The target is the DUF4242 domain-containing protein from Rhodoluna lacicola, possibly just one domain of it.

Target sequence: MSLYVAEIDTTADSDIDSVLSKTAQAAAVNGGEFIESQVTANRNRIFAVLEHTDINALRNDLTAAGLKVDELASVRLIGAELEDIKKLKPAGQYLVEWDFPEGLTMDKYLARKAEKSPLYNDIEDVKFLRTYVREDMVKCLCFYDGESEDAVVAARQVVDTPISRLHKLEG

Starting binder: NDDDEWYELYARQYGPDYAEYWRSFQEAYRQALASNRDGLSDSQIYYQVVRQNWPKYRRIYERMEERLRRGRRGFFQQ

In silico complex, binder last:
């Protein structure tokens, strides 16, 4: 079993609950599992975390369910335990995407994250929750609670990580 | 060294003004750490440096974010 993030375009959808239900059902068709999802506050995009054994079967099942899947990729969870995510309904007020520069390796990324992540400990207005990093090194997805968008931007500077896109979430 | 590698990665992907800004913040942080006589933690020092420069940092970040949105949109932006 591996983790995947599906990014679903919901710009044309009015019934997000139906889209989430279809996503969970499609993940299960060939023995996968729906782990969590986050909906952008403008309701244009869903980030769904799924567990599965076969990315091609998963892609086919999501497509067969009528979902507009913009991206589907294998990811690694960092900063939280998968079993805790499964047991608790994970919070998240903000999602940051960082599109990695060409040439960045997983080892270099992980080394920097290990070096800088302890700096979150004394930041009062932001809480780092978890990261999903794409195994192909295209980007990472970082989840936060925070007092404001500006607080999240400031925290990213403290831990020395760029922001490519910042989403307020419905959570 | 490691900083030079990160500078080159950032300059290539995000542009030279972001990379120069990033480098200047790393230097300001190192100087603030070295002169810390008040027992502040590393993250408290980082946060002070960010707060002291917030308007400049926010403008550079907004330009970087806008550049990336235009690139993602492709043919609609110059």
């Amino acid at each position: 079993m591996s983790l995947y993030v599906a990014e679903i375009d919901t710009t044309a959808d009015s019934d997000i609950d139906s889209v989430l239900s279809k996503t969970a059902q499609a993940a299960a068709v060939n023995g996968g599992e729906f782990i969590e999802s986050q909906v952008t506050a403008n309701r244009n995009r869903i980030f769904a975390v799924l567990e599965h054994t076969d990315i091609n079967a998963l892609r086919n099942d999501l497509t067969a369910a009528g979902l507009k899947v913009d991206e589907l990729a294998s990811v690694r969870l960092i900063g939280a335990e998968l079993e805790d995510i499964k047991k608790l309904k994970p919070a998240g007020q903000y999602l940051v995407e960082w599109d990695f520069p060409e040439g960045l390796t997983m080892d270099k990324y992980l080394a920097r994250k290990a070096e800088k992540s302890p700096l979150y400990n004394d930041i009062e207005d932001v809480k780092f929750l978890r990261t999903y990093v794409r195994e192909d090194m295209v980007k990472c997805l970082c989840f936060y609670d925070g007092e404001s968008e500006d607080a999240v931007v400031a925290a990213r500077q403290v831990v020395d990580t760029p922001i490519s896109r910042l989403h307020k979430l419905e959570g | 060294n490691d900083d030079d590698e990160w500078y080159e990665l950032y300059a290539r992907q995000y542009g030279p003004d972001y990379a120069e800004y990033w480098r200047s913040f790393q230097e300001a942080y190192r100087q603030a750490l070295a002169s810390n006589r008040d027992g502040l933690s590393d993250s408290q020092i980082y946060y002070q440096v960010v707060r002291q420069n917030w308007p400049k940092y926010r403008r550079i970040y907004e330009r970087m974010e806008e550049r990336l949105r235009r690139g993602r949109r492709g043919f609609f932006q110059q």

Every structure and outcome here comes from computer prediction, and none from a laboratory measurement.

What happens with E65Q, in the binder's third helix, where Glu65 has no lasting contact with the target? The modelled interaction gets much stronger, and this design becomes the current lead. Gln65 hydrogen bonds to the backbone of target Ile163. The likely reason is that glutamine keeps glutamate's reach but trades its charge for an amide, which can donate a hydrogen bond as well as accept one.

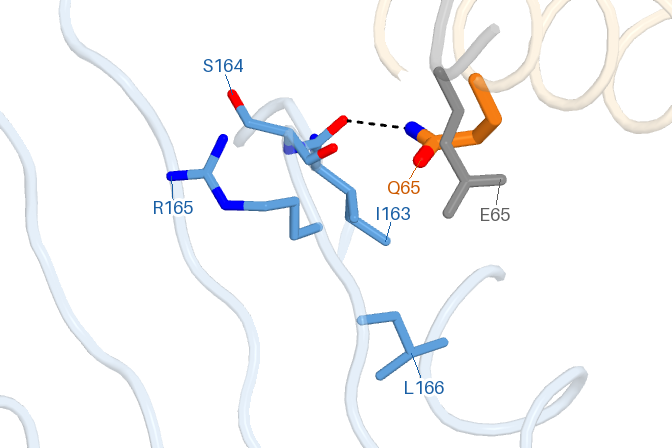
E65Q near target Ile163, Ser164 and Arg165, with the old side chain gray, the new one orange and target residues blue. Dashes in these pictures mark polar contacts in a single prediction; the text follows the consensus of the predictions, so the two can differ.

How do W6F, L9Q and S41L fare together? In the binder's first helix, Trp6 rests against target Trp98, Leu104, Lys108 and Arg112, and Leu9 against Pro101 and Lys108, while the binder's loop residue Ser41 hydrogen bonds to target Asp122. The design ranks far lower and is dropped. The model cannot place this binder reliably, so there are no new contacts to read. Losing hydrophobic surface and a hydroxyl at once may be too costly, but no single swap can be blamed.

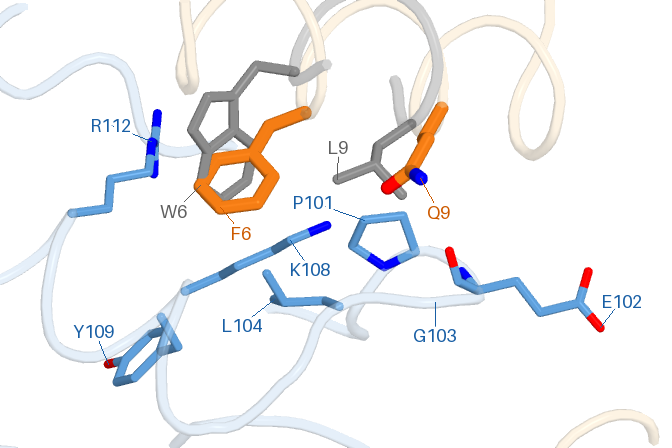
W6F and L9Q near target Pro101, Leu104, Lys108 and Arg112.

What about Q13E, S43A and Y47L? Binder Gln13, in the first helix, touches target Pro101. In the third helix, Ser43 touches target Leu119 and Asp122 and hydrogen bonds to the Leu119 backbone, while Tyr47 meets Val158 and hydrogen bonds to Asp125. The combination is computed to be favorable and takes over as the current lead. Glu13 stays against Pro101 and adds a hydrogen bond to the backbone of target Glu102. Ala43 keeps both neighbors without the hydrogen bond, and Leu47 nestles against target Ile123 and Val158. Nonpolar side chains may suit this patch, though the three swaps share the credit.

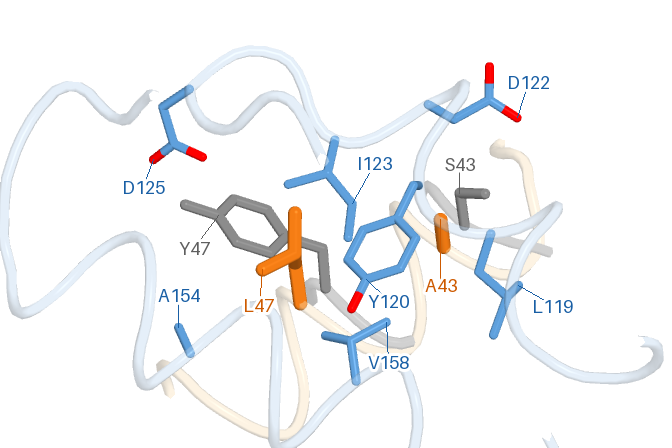
S43A and Y47L near target Leu119, Asp122, Ile123, Asp125 and Val158.

Does F76Y matter, in the binder's tail, where Phe76 makes no persistent contact with the target? The ranking hardly moves, and the current lead stays. Tyr76 also stays clear of the target, so its added hydroxyl presumably has no partner there.

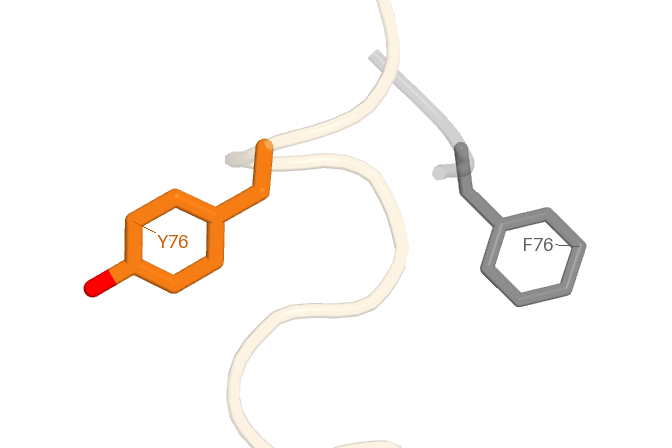
F76Y, with the old binder overlaid on the new pose and no target residue near enough to draw.

What does D2E do at the start of the first helix, where binder Asp2 forms a salt bridge with target Lys108? The modelled interaction is essentially unchanged, and the swap is not kept. The longer Glu2 pairs with target Arg112 instead and sits near the similarly negative Glu115. One salt bridge seems to stand in for another.

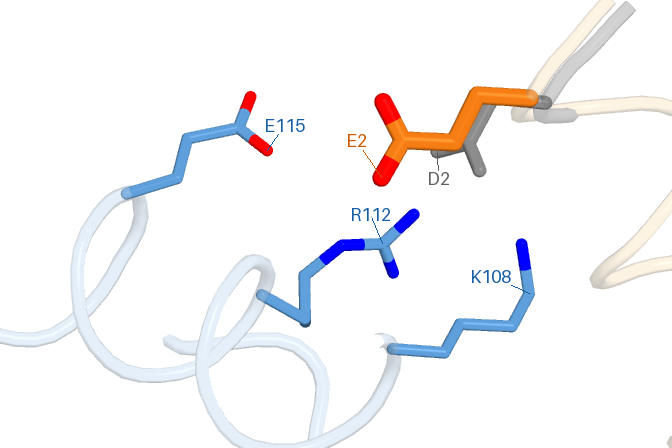
D2E near target Lys108, Arg112 and Glu115.

How does Y46R fare in the third helix, where binder Tyr46 lies against target Leu119 and Val158? This design is more likely to bind, by the model, and becomes the current lead. Arg46 keeps both contacts, hydrogen bonds to the Val158 backbone and forms a salt bridge with target Asp160. Its long stem can probably replace the ring while its charged tip adds polar bonds, outweighing the nearby positive charge of target Lys116. Elsewhere, binder Asp3 gains a salt bridge with target Arg112, and binder Asp2 loses its own with Lys108.

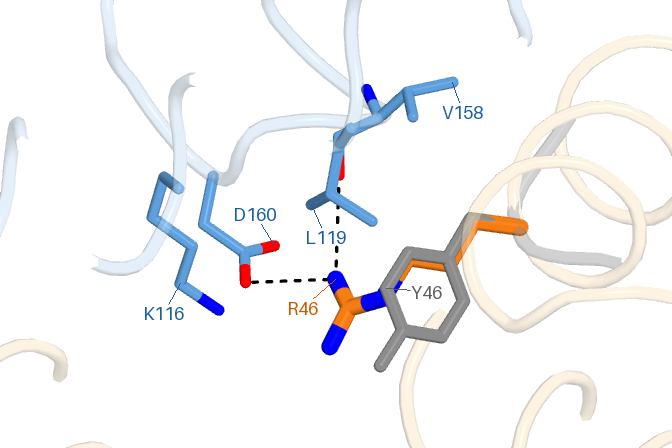
Y46R near target Lys116, Leu119, Val158 and Asp160.

What follows from L9M, V50L and Y57F together? Binder Leu9 touches target Pro101, while in the third helix Val50 sits against target Ala154 and Gln157, and Tyr57 only grazes Gln157. The design ranks lower and is set aside. Met9 and Leu50 keep the same partners, Phe57 has no stable one, and the salt bridge from binder Arg51 to target Glu124 disappears. The changed shapes may disturb the fit, but their effects cannot be separated.

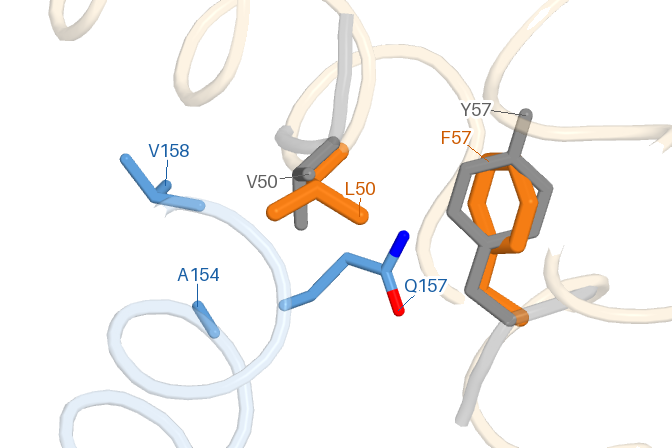
V50L and Y57F near target Ala154, Gln157 and Val158.

Does W22Y make a difference in the second helix, where binder Trp22 leans on target Asp160? The design ranks about level with the current lead, which stays. Tyr22 still meets Asp160 and adds a hydrogen bond to target Arg112, while binder Asp3 loses its salt bridge to that arginine. The gain and loss may cancel, and either ring appears to serve.

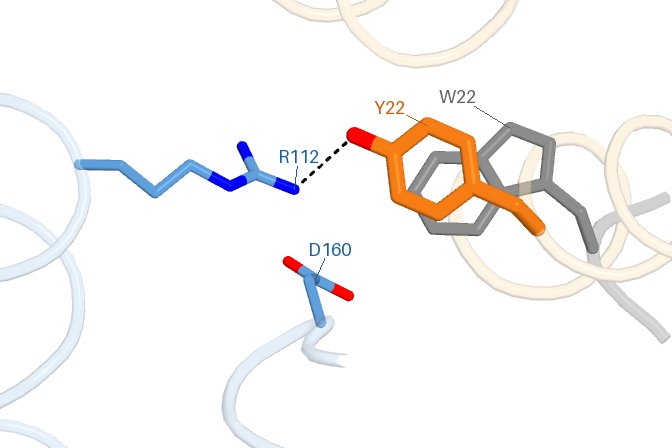
W22Y near target Arg112 and Asp160.

What happens with A43R, where the binder's small Ala43 touches target Leu119? The swap is computed to be unfavorable and is dropped. Arg43 keeps that contact and forms a salt bridge with target Asp122, but binder Ser41 loses its hydrogen bond to Asp122, binder Asp42 leaves Leu119, and binder Arg46 lets go of the Val158 backbone. The large side chain probably costs its neighbors more than it contributes.

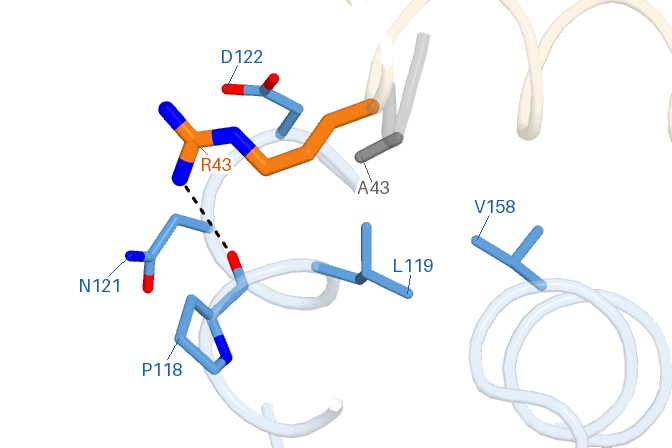
A43R near target Leu119, Asn121, Asp122 and Val158.

And Y57W, where binder Tyr57 just brushes target Gln157? The modelled interaction gets weaker, so the current lead stands. Trp57 finds no lasting partner and the binder shifts on the target, parting binder Trp22 from target Asp160 and binder Arg51 from target Glu124. Both designs that replace Tyr57 lose ground, so it may help set the pose, although its faint contact does not explain how.

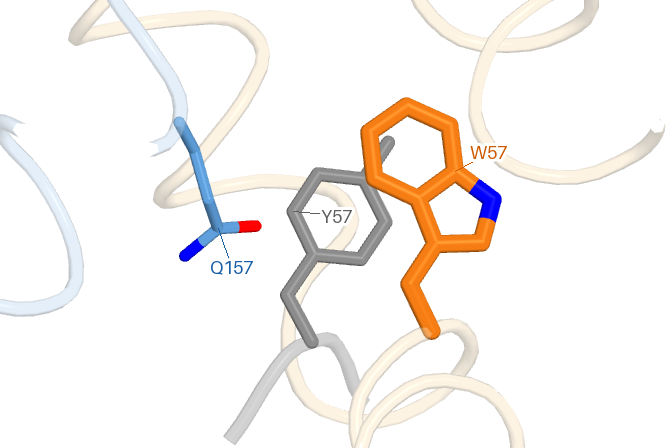
Y57W near target Gln157.

What does W6M do, given that binder Trp6 lies against target Leu104, Lys108 and Arg112? This design is less likely to bind, by the model, and is not carried forward. Met6 reaches only Arg112. A broad ring can cover the leucine and the hydrocarbon stems of lysine and arginine at once, which a slender chain apparently cannot. That also fits the earlier design containing W6F, though other swaps came with it.

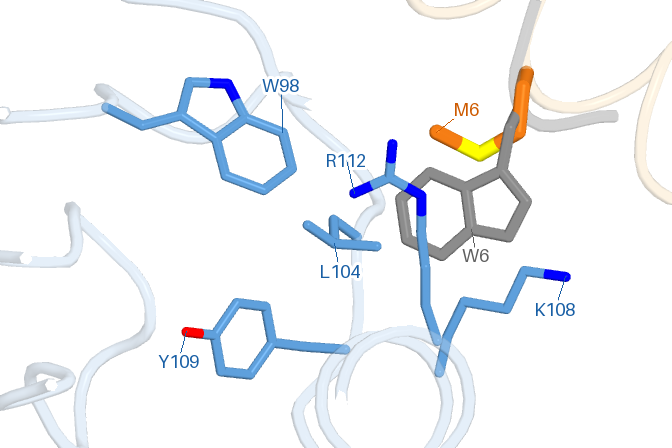
W6M near target Trp98, Leu104, Lys108 and Arg112.

How does D2V fare, now that binder Asp2 sits near the negative charge of target Glu115? The computed effect is neutral, and Asp2 stays. Val2 removes the charge and makes only a glancing contact with target Arg112. With aspartate, glutamate and valine all ranking alike, this position seems to contribute little.

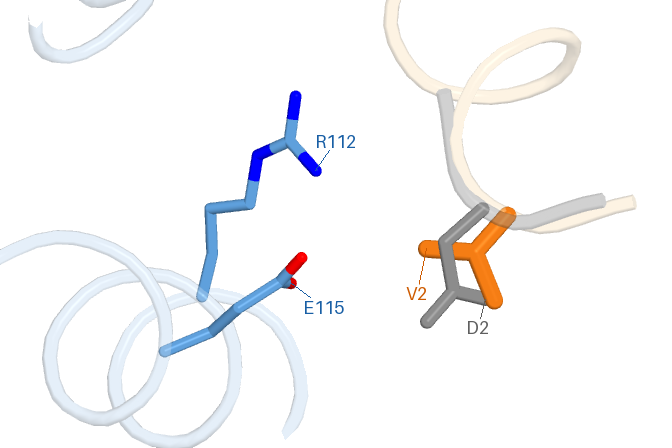
D2V near target Arg112 and Glu115.

What about Q65F, where binder Gln65 hydrogen bonds to the backbone of target Ile163? The design ranks lower, and Gln65 is retained. Phe65 rests against Ile163 but cannot make the hydrogen bond, and binder Arg46 loses its salt bridge with target Asp160. Since glutamine outranks both glutamate and phenylalanine, the amide's bond to the backbone probably matters more than simply removing a charge or filling space.

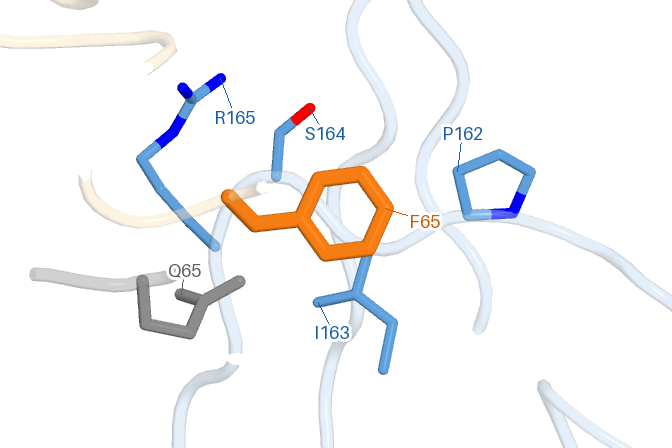
Q65F near target Pro162, Ile163, Ser164 and Arg165.

Does E13V change anything, where binder Glu13 lies against target Pro101 in the current lead? The modelled interaction stays much the same, and the swap is not adopted. Val13 also touches Pro101, although binder Tyr14 loses its hydrogen bond to target Trp98. The negative charge seems dispensable, which suggests that the earlier three-swap gain owed more to the changes at binder positions 43 and 47.

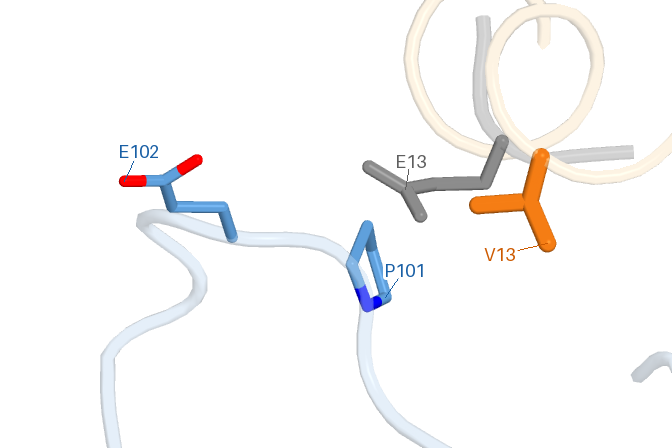
E13V near target Pro101 and Glu102.

What does F76L do in the binder's tail, where Phe76 remains away from the target? The ranking holds roughly steady, and the current lead is kept. Leu76 makes no regular contact either, so the ring appears unimportant to the interface.

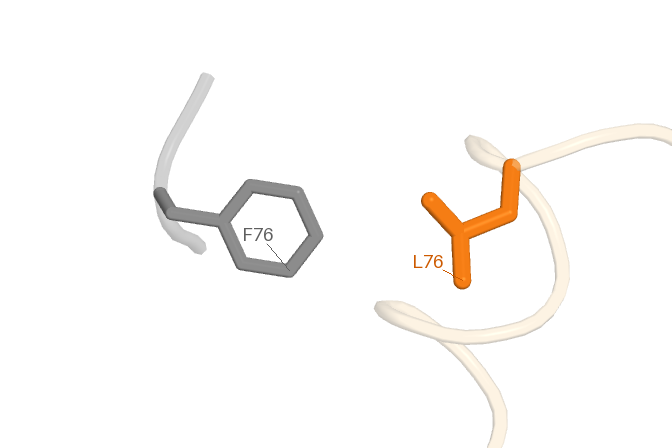
F76L, with the old binder superimposed on the new pose and no target residue within drawing range.

How does A43L fare, putting a larger nonpolar side chain where binder Ala43 meets target Leu119? It is computed to be unfavorable, and Ala43 stays. Leu43 touches target Leu119, Asp122 and Ile123, yet binder Ser41 again loses its hydrogen bond to Asp122 and binder Asp42 again leaves Leu119. Arginine and leucine differ in chemistry but disturb the same neighbors, which points to size as the problem.

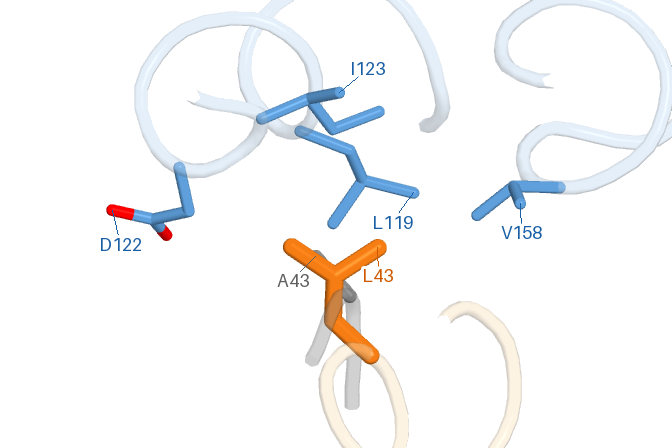
A43L near target Leu119, Asp122, Ile123 and Val158.

The best design overall carries E65Q, Q13E, S43A, Y47L and Y46R. It ranks far above the starting binder, and the model is confident in its interface.

Final binder: NDDDEWYELYAREYGPDYAEYWRSFQEAYRQALASNRDGLSDAQIRLQVVRQNWPKYRRIYERMQERLRRGRRGFFQQ

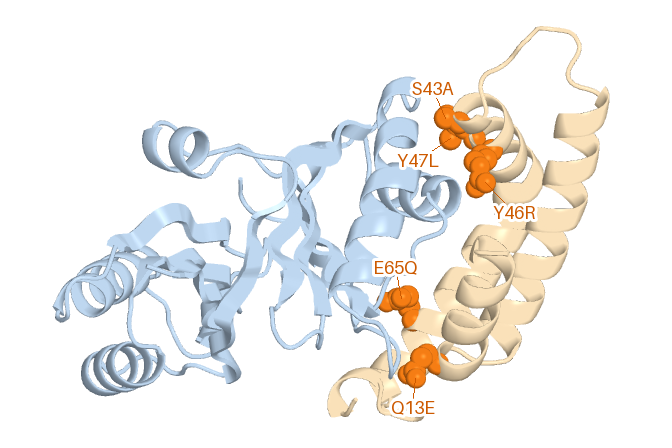
The final complex, with the target pale blue, the binder pale orange and side chains that differ from the start as orange spheres.

Against this target, the predictions favor a binder that combines close nonpolar contact with well-placed polar bonds. The clearest preferences are an amide at binder position 65 for the backbone of target Ile163, an arginine at 46 that spans target Leu119 and Val158 to reach Asp160, and a broad tryptophan at 6 against target Leu104, Lys108 and Arg112. They also favor a small residue at binder position 43 beside target Leu119, and keeping tyrosine at 57. Leucine at binder position 47 sits well against target Ile123 and Val158, though it was never tested alone.

Binder positions 2, 13, 22 and 76 tolerate the replacements tried. The predictions argue against bulk at 43, tryptophan at 57, a slim side chain at 6, and an acid or a nonpolar ring at 65. Here, an added contact is no help in the model if it comes at the expense of those its neighbors already make.